Scientist: A proline stands out at this site, lying beside a phenylalanine in a loop between a helix and a strand. The target is a glutathione transferase from Ditrysia, and the binder is a nanobody, numbered sequentially rather than by an antibody scheme.

Target: MAKKLHYFNVNGVTEAIRYILHYTKQEFEDIRHDLATWPDEQFKKALPFGQLPIYVEGDKVLNQSLAITKYVARDSDLIPADHWQQAVLDSTVHNIYDFAKSLVQYNQEKDETKKEALKKVIVEETVDFYFSRFEKHLADNGGFFIGKLSWAEFILVGVIEGFNIFLGIEIEKNYPTVKKLVEKITHLPGVKEYIASREPYKAPQLRK

Starting nanobody: EVQLVESGGGLVQAGGSLRLSCVASGITSLGALLAWYRQPPGNERDWVATIYYTGKTYADSVKGRFTVSRDNAKNTLYLQMNSLEPEDTATYYCWDFAHDIWGQGTLVTVSS

Structure prediction before any mutation:
């Protein structure tokens, strides 16, 4: 079945989809749209909600990065059979995306003074609020949210990478269990090879 | 070989109607996301309408006058164009997003 992923030419916030596809050895066409020239208004207007990512499987089309991530993980050990564990993972992923909204807000801000104020709040307060809790959750469960590798860990690592690229920081520096997880995910079979072959993305400079 | 073929274009008087068809061959079914675009003479290709499963969206310039629909049994996408205006003159293209294929276009000319 032909599989296609439409997303931007970035590595970071939604890289979880690409990581899972490579880890599970699913062949797909990685269709990258240039973030610097987005939006192509005529292309954007045709999309269901005017947004990427879009995932294609044969004649089927799906939007929403969380839905796509969970779907591509569906035939793997990354989705537990236990319904309570599934609910815990859904909850965890939503907490990760709540954190990720701060980067979206930062990237959308055009006033440089306000943008620096947002970055300061993220780095000094928001990161520690979420990552002290993620760190404890991982540490209490042997390094994984449910005690074994799941789709949620890929999302966390992807979000960490996005923040680090766009803000020029290292979130995981002060969170040893999170840091071990980043190392583990980026060295998984399939993922390691993908990372070695992809072009590094450098965040656009909004000034200078 | 997968192809989309538009038909139903032609010359029509202002205020008239046309129904365009886009028929797929070489695939078992049209994709879930289908769109109509148009290219006025000497201009870029503009989005006209999208159908995504059952949801339909339209460019402001055609809302209330055009209707997109599909017949899955016939592998066909339609565009019903009513109350045509001279500015609707264009080559109309269908696009199947999932398969990333375009039709060759059908010319619609609306005369005063």
């Amino acid at each position: 079945m032909a599989k296609k992923l439409h997303y931007f030419n970035v590595n970071g916030v939604t890289e979880a989809i690409r990581y899972i596809l490579h880890y599970t050895k699913q062949e797909f066409e990685d269709i990258r749209h240039d973030l610097a020239t987005w939006p192509d208004e005529q292309f954007k207007k045709a999309l269901p909600f005017g947004q990427l990512p879009i995932y294609v499987e044969g004649d089927k089309v799906l939007n929403q990065s969380l839905a796509i991530t969970k779907y591509v993980a569906r035939d793997s050990d990354l989705i537990p059979a236990d319904h309570w564990q599934q609910a815990v993972l859904d909850s965890t992923v939503h907490n990760i995306y709540d954190f990720a909204k701060s980067l979206v807000q930062y990237n959308q801000e055009k006033d440089e003074t306000k943008k620096e104020a947002l970055k300061k709040v993220i780095v000094e307060e928001t990161v520690d609020f979420y990552f002290s809790r993620f760190e404890k959750h991982l540490a209490d469960n042997g390094g994984f949210f449910i005690g074994k590798l799941s789709w949620a860990e890929f999302i966390l690592v992807g979000v960490i990478e996005g923040f680090n690229i766009f803000l020029g920081i290292e979130i995981e520096k002060n969170y040893p269990t999170v840091k071990k997880l980043v190392e583990k995910i980026t060295h998984l079979p399939g993922v390691k090879e993908y990372i070695a072959s992809r072009e590094p993305y450098k965040a656009p400079q909004l000034r200078k | 070989e997968v192809q989309l073929v538009e038909s139903g274009g032609g010359l029509v008087q202002a205020g008239g109607s046309l129904r365009l068809s886009c028929v797929a061959s070489g695939i078992t079914s049209l994709g879930a996301l289908l769109a109509w675009y148009r290219q006025p003479p000497g201009n870029e290709r503009d989005w006209v309408a999208t159908i995504y499963y059952t949801g339909k969206t339209y460019a402001d310039s055609v809302k209330g006058r055009f209707t997109v629909s599909r017949d899955n049994a016939k592998n066909t996408l339609y565009l019903q164009m009513n109350s045509l205006e001279p500015e609707d003159t264009a080559t109309y293209y269908c696009w199947d997003f999932a398969h990333d294929i375009w039709g060759q276009g059908t010319l619609v000319t609306v005369s005063s």

How do they meet?

Colleague: The structures here are computed, so every effect on binding is a prediction too. That proline is the target's Pro48, touched by the binder's Leu33 and Tyr52. The binder's CDR1 reaches target Asp59 and Val61, its framework residues Tyr37 and Trp47 meet the helix carrying Gln42 and Ala46, and its CDR3 residues Trp95 and Phe97 lie against Phe43.

Scientist: What does A32T do in CDR1?

Colleague: It is predicted to be beneficial. Ala32 pairs its backbone with that of target Asp59 and rests against Val61. Threonine keeps the pairing, leans on Lys60 and hydrogen-bonds to the Val61 backbone. A small polar residue plausibly suits this strand edge, where backbone groups are available as partners. This candidate becomes the running best.

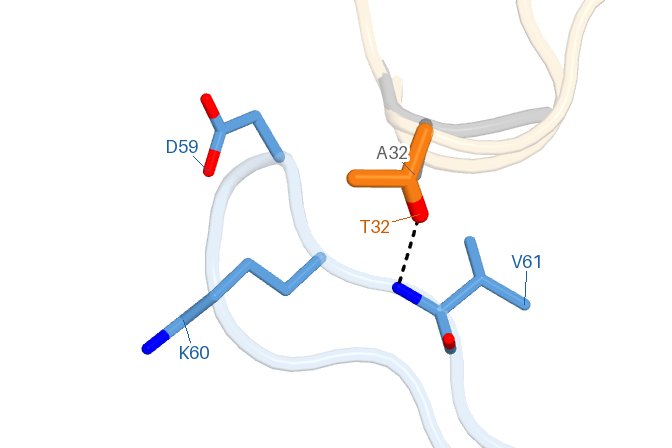
A32T beside target Asp59, Lys60 and Val61, with the old side chain gray, the new one orange and target residues blue. Throughout, dashed lines are the polar contacts of just the one model drawn; only those that persist from model to model count as bonds in the text.

Scientist: How about L33V, T50V, Y52K and F97K together, across all three CDRs?

Colleague: The calculation strongly disfavors them and finds no reliable binding arrangement. In the running best, Leu33 and Tyr52 cover target Pro48 and Val61, Thr50 bonds to the Ala46 backbone, and Phe97 contacts His6, Phe43, Leu47, Ile54, Val56 and Val61. Putting lysines against largely nonpolar surfaces could be costly, as could losing a hydroxyl, but no single mutation can be blamed.

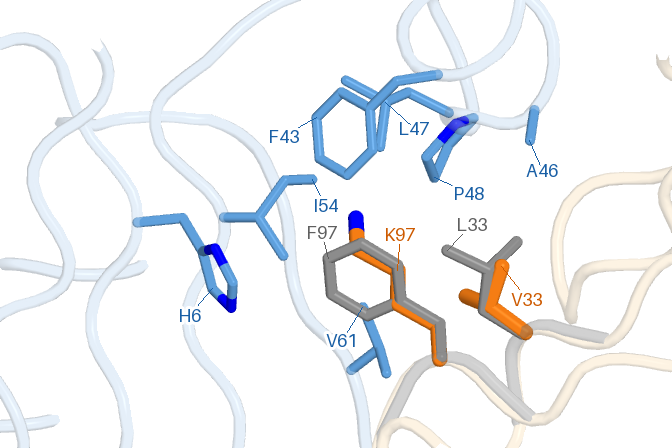
F97K and L33V, laid onto the earlier pose, with target Phe43, Leu47, Pro48, Ile54 and Val61.

Scientist: And Y52D alone, in CDR2?

Colleague: Predicted affinity decreases sharply. Aspartate still touches target Pro48 but loses the tyrosine's packing and backbone hydrogen bond at Val61. A new bond from binder Tyr53 to target Asn63 doesn't compensate. A short, charged side chain seems poorly suited to bridging two nonpolar residues.

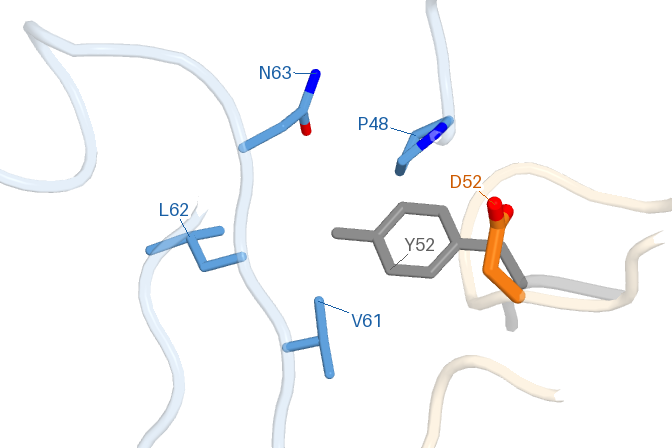
Y52D with target Pro48, Val61, Leu62 and Asn63.

Scientist: What happens with G55M, further along CDR2?

Colleague: The modelled interaction gets stronger. Glycine has no lasting contact with the target, whereas methionine reaches Pro48 and Phe49. Its flexible, nonpolar chain can settle against both rings, which probably explains the gain. Met55 joins Thr32 in the running best.

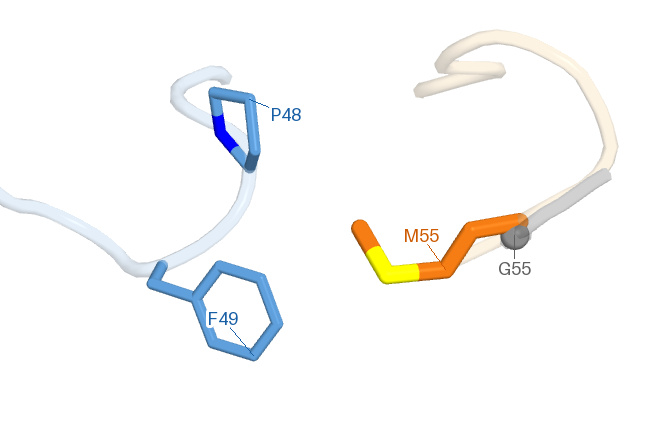
G55M with target Pro48 and Phe49.

Scientist: Back in CDR1, what about T32W?

Colleague: It is predicted to be strongly deleterious. Threonine's hydrogen bonds to target Asp59 and Val61 and its contact with Lys60 disappear, and tryptophan only grazes Asp59. Binder Met55 also loses Phe49. I infer that the large ring can't fit along the strand without displacing the binder.

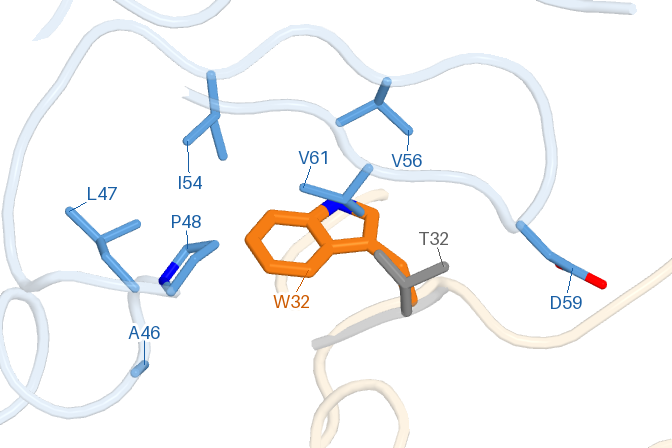
T32W, with the old binder laid onto the new pose, near target Pro48, Val56, Asp59 and Val61.

Scientist: How does Y53E fare in CDR2?

Colleague: It is predicted to be neutral. Tyr53 only brushes target Lys60 and Val61 in the running best, and glutamate makes no persistent contact, even with that lysine nearby. The position appears peripheral. Tyrosine stays.

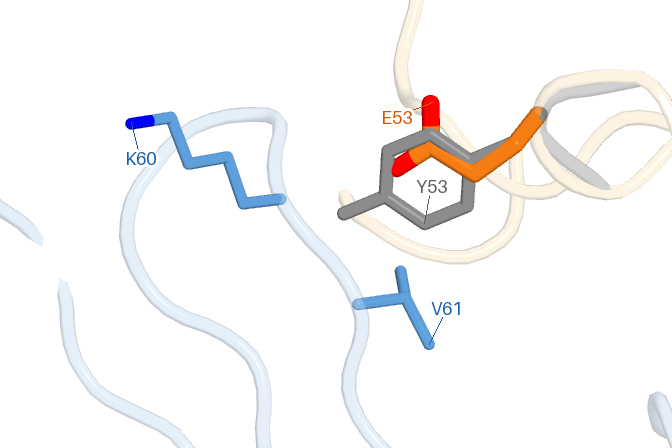
Y53E near target Lys60 and Val61.

Scientist: And F97M, in CDR3?

Colleague: Predicted affinity is about unchanged. Methionine keeps the phenylalanine's contacts except target Leu47, which binder Leu33 now picks up, while binder Asp46 gains a hydrogen bond to target Gln42. This hydrophobic patch apparently doesn't require an aromatic ring. The running best keeps Phe97.

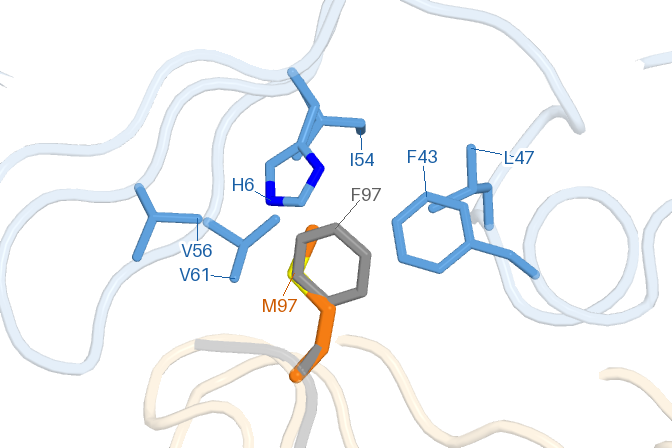
F97M among target His6, Phe43, Leu47, Ile54, Val56 and Val61.

Scientist: What if S29Y, T32I, T50I and F97L come together?

Colleague: That candidate is heavily disfavored by the calculation, and its placement on the target is uncertain. Ser29, Thr32 and Thr50 hydrogen-bond to target Asp59, Val61 and Ala46 in the running best. All three become bulkier, and two lose their hydroxyls, while leucine replaces the ring against Phe43. Crowding and lost hydrogen bonds are plausible causes, but the four effects can't be separated.

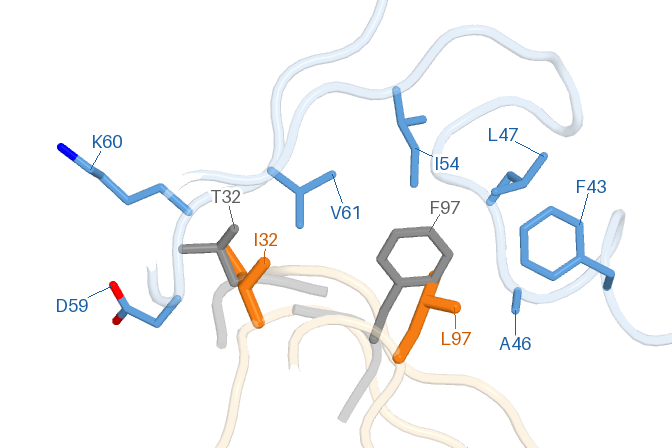
F97L and T32I with target Phe43, Leu47, Ile54, Asp59, Lys60 and Val61.

Scientist: What does A98L do in CDR3?

Colleague: The modelled interaction gets much weaker, and no dependable pose emerges. Ala98 hydrogen-bonds through its backbone to target Lys4 and sits against Asp59. With the backbone held so close, there may be room for little more than a methyl group.

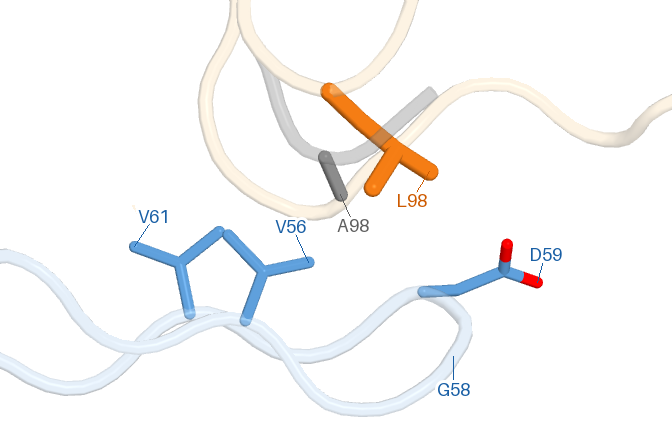
A98L near target Val56, Gly58, Asp59 and Val61.

Scientist: And A35Q, at the end of CDR1?

Colleague: Predicted affinity decreases. Alanine hardly reaches target Ala46, and glutamine does form a hydrogen bond to its backbone. But binder Tyr37 loses its bond to the Gln42 backbone and its packing on Gln42 and Ala46. The new bond seems to cost a more useful framework contact.

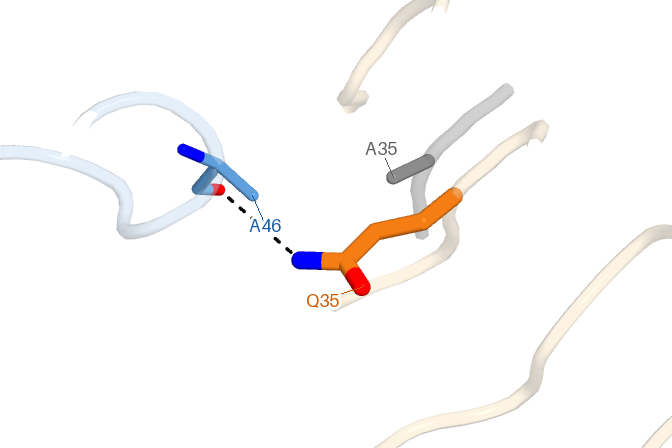
A35Q beside target Ala46.

Scientist: How about T32A, Y52W, T54D and F97L as one candidate?

Colleague: The calculation favors it. Trp52 preserves the tyrosine's contacts with target Pro48 and Val61, including the backbone hydrogen bond. Asp54, like the threonine before it, has no stable target contact, and Leu97 keeps only Phe43 and Val61 from the phenylalanine's wider patch.

Ala32 gives up threonine's hydrogen bonds and merely skims Asp59 and Lys60. Instead, the backbones of binder Thr28 and Ser29 bond to Asp59, replacing Ser29's earlier bond, and Ser29 rests on Lys60. CDR1 thus holds the same target segment differently. No one mutation can take the credit, and all four join Met55 in the running best.

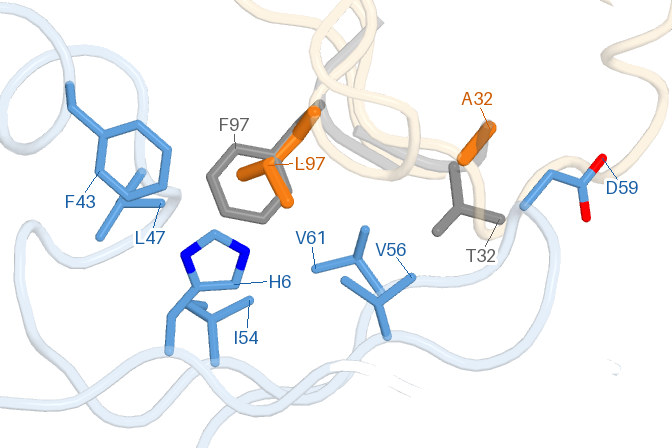
F97L and T32A with target Phe43, Leu47, Val56, Asp59 and Val61.

Scientist: On that background, what about A98I?

Colleague: It is predicted to be highly deleterious. Isoleucine retains alanine's contacts with target Lys4 and Asp59 and adds Val56 and Val61. Elsewhere, binder Ala32 bonds to Asp59, Arg45 bonds to Gln42, and Thr50 touches Pro48. Yet Thr28 and Ser29 lose their hold on Asp59 and Lys60. Together with the leucine result, this suggests that bulk at position 98 disturbs the fit, even when it adds contacts.

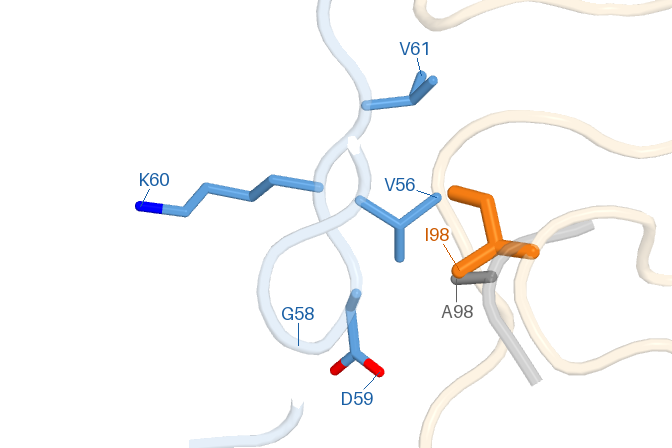
A98I with target Val56, Gly58, Asp59, Lys60 and Val61.

Scientist: What comes of M55Y?

Colleague: The modelled interaction stays about as strong. Tyrosine covers target Pro48 and Phe49 as methionine does. Binder Thr50 and Thr57 gain Pro48 and Trp52 gains Phe49, while Leu33 loses Pro48 and Tyr37 loses packing on Gln42 and Ala46. The gains and losses seem to cancel, and Met55 stays.

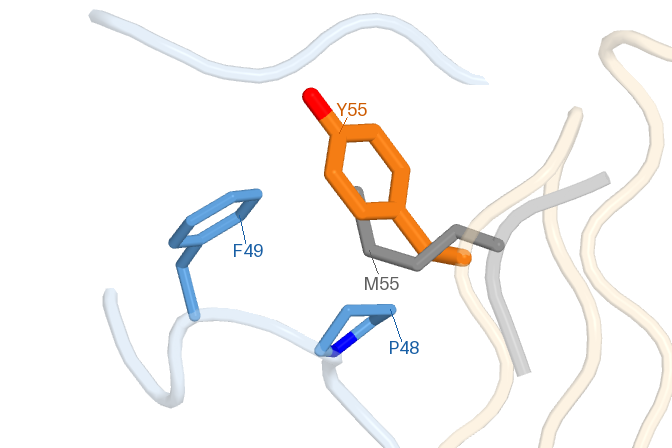
M55Y against target Pro48 and Phe49.

Scientist: And I27P, G31Q and L33I in CDR1, with A98G in CDR3?

Colleague: The combination is disfavored by the calculation. Pro27 is as marginal at target Asp59 as isoleucine is. Gln31 keeps glycine's backbone pairing with Val61 and adds Lys60, Ile33 preserves the contacts with Pro48 and Val61, and Gly98 keeps the Lys4 bond but leaves Asp59.

Binder Ala32 now packs against Asp59, but Thr28 loses its bond there, Ser29 leaves Lys60, and Trp52 trades packing on Val61 for Phe49. Those losses may explain the decline, though which mutation causes them is unresolved.

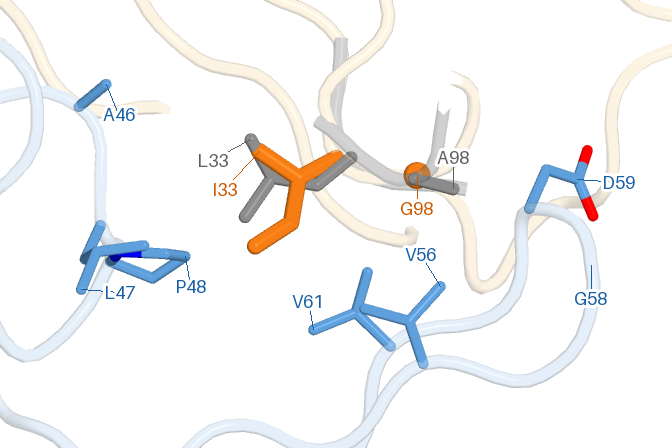
L33I and A98G with target Pro48, Val56, Asp59 and Val61.

Scientist: What does W52M do?

Colleague: The modelled interaction gets weaker. Methionine still touches target Pro48 and Val61 but lacks tryptophan's hydrogen bond to the Val61 backbone. CDR1 also returns to its starting contacts, with Ala32 engaged and the backbone bonds from Thr28 and Ser29 gone. Neither methionine nor aspartate reproduces the bond that tyrosine and tryptophan make, so I infer that this position prefers a large ring with a hydrogen-bond donor.

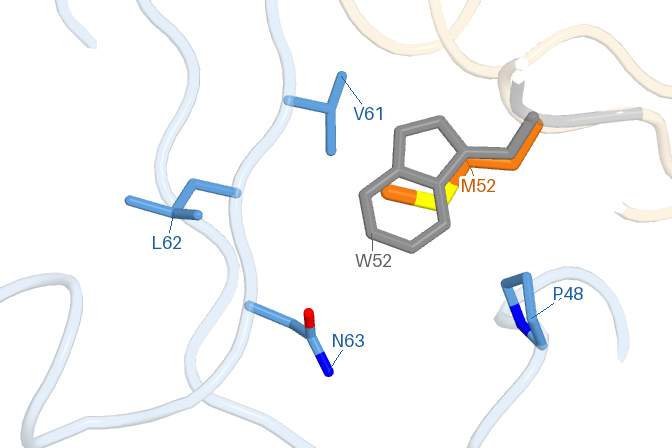
W52M with target Pro48, Val61, Leu62 and Asn63.

Scientist: Which candidate is best overall?

Colleague: The one carrying Y52W, T54D, G55M and F97L, with position 32 back to alanine. Its predicted affinity is far above that of the starting nanobody, and its modelled interface is confident.

Final nanobody: EVQLVESGGGLVQAGGSLRLSCVASGITSLGALLAWYRQPPGNERDWVATIWYDMKTYADSVKGRFTVSRDNAKNTLYLQMNSLEPEDTATYYCWDLAHDIWGQGTLVTVSS

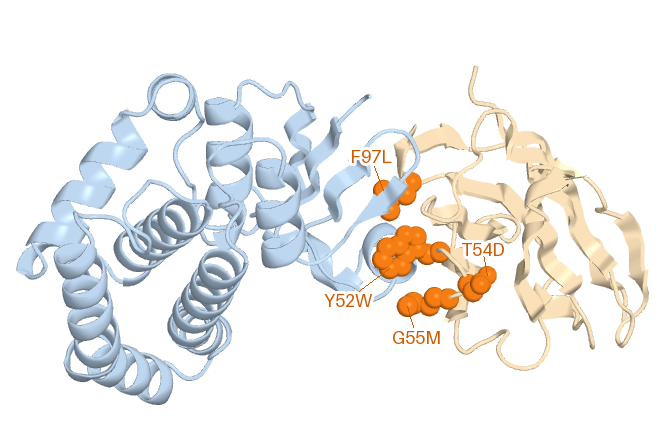
The final complex, with the target pale blue, the binder pale orange and side chains that differ from the start as orange spheres.

Scientist: So what does this target want from a binder?

Colleague: The predictions favor nonpolar cover for its hydrophobic residues and hydrogen bonds to the backbone around them. Binder position 52 does best with an aromatic donor, tryptophan or tyrosine, spanning target Pro48 and Val61 alongside Leu33. Methionine or tyrosine at 55 covers Pro48 and Phe49. Position 97, with Trp95, meets Phe43 and accepts phenylalanine or methionine, or leucine in the final combination.

They also favor a close approach to target Asp59 through Val61, using the backbones of binder Thr28, Ser29 and Gly31, with a small residue at 32 and alanine at 98 beside Lys4. Binder Tyr37, Trp47 and Thr50 hold the target's helix at Gln42 and Ala46.

The calculation argues against bulk at 32 or 98, a short charged side chain at 52, and glutamine at 35, where an added hydrogen bond comes at the expense of Tyr37's contacts.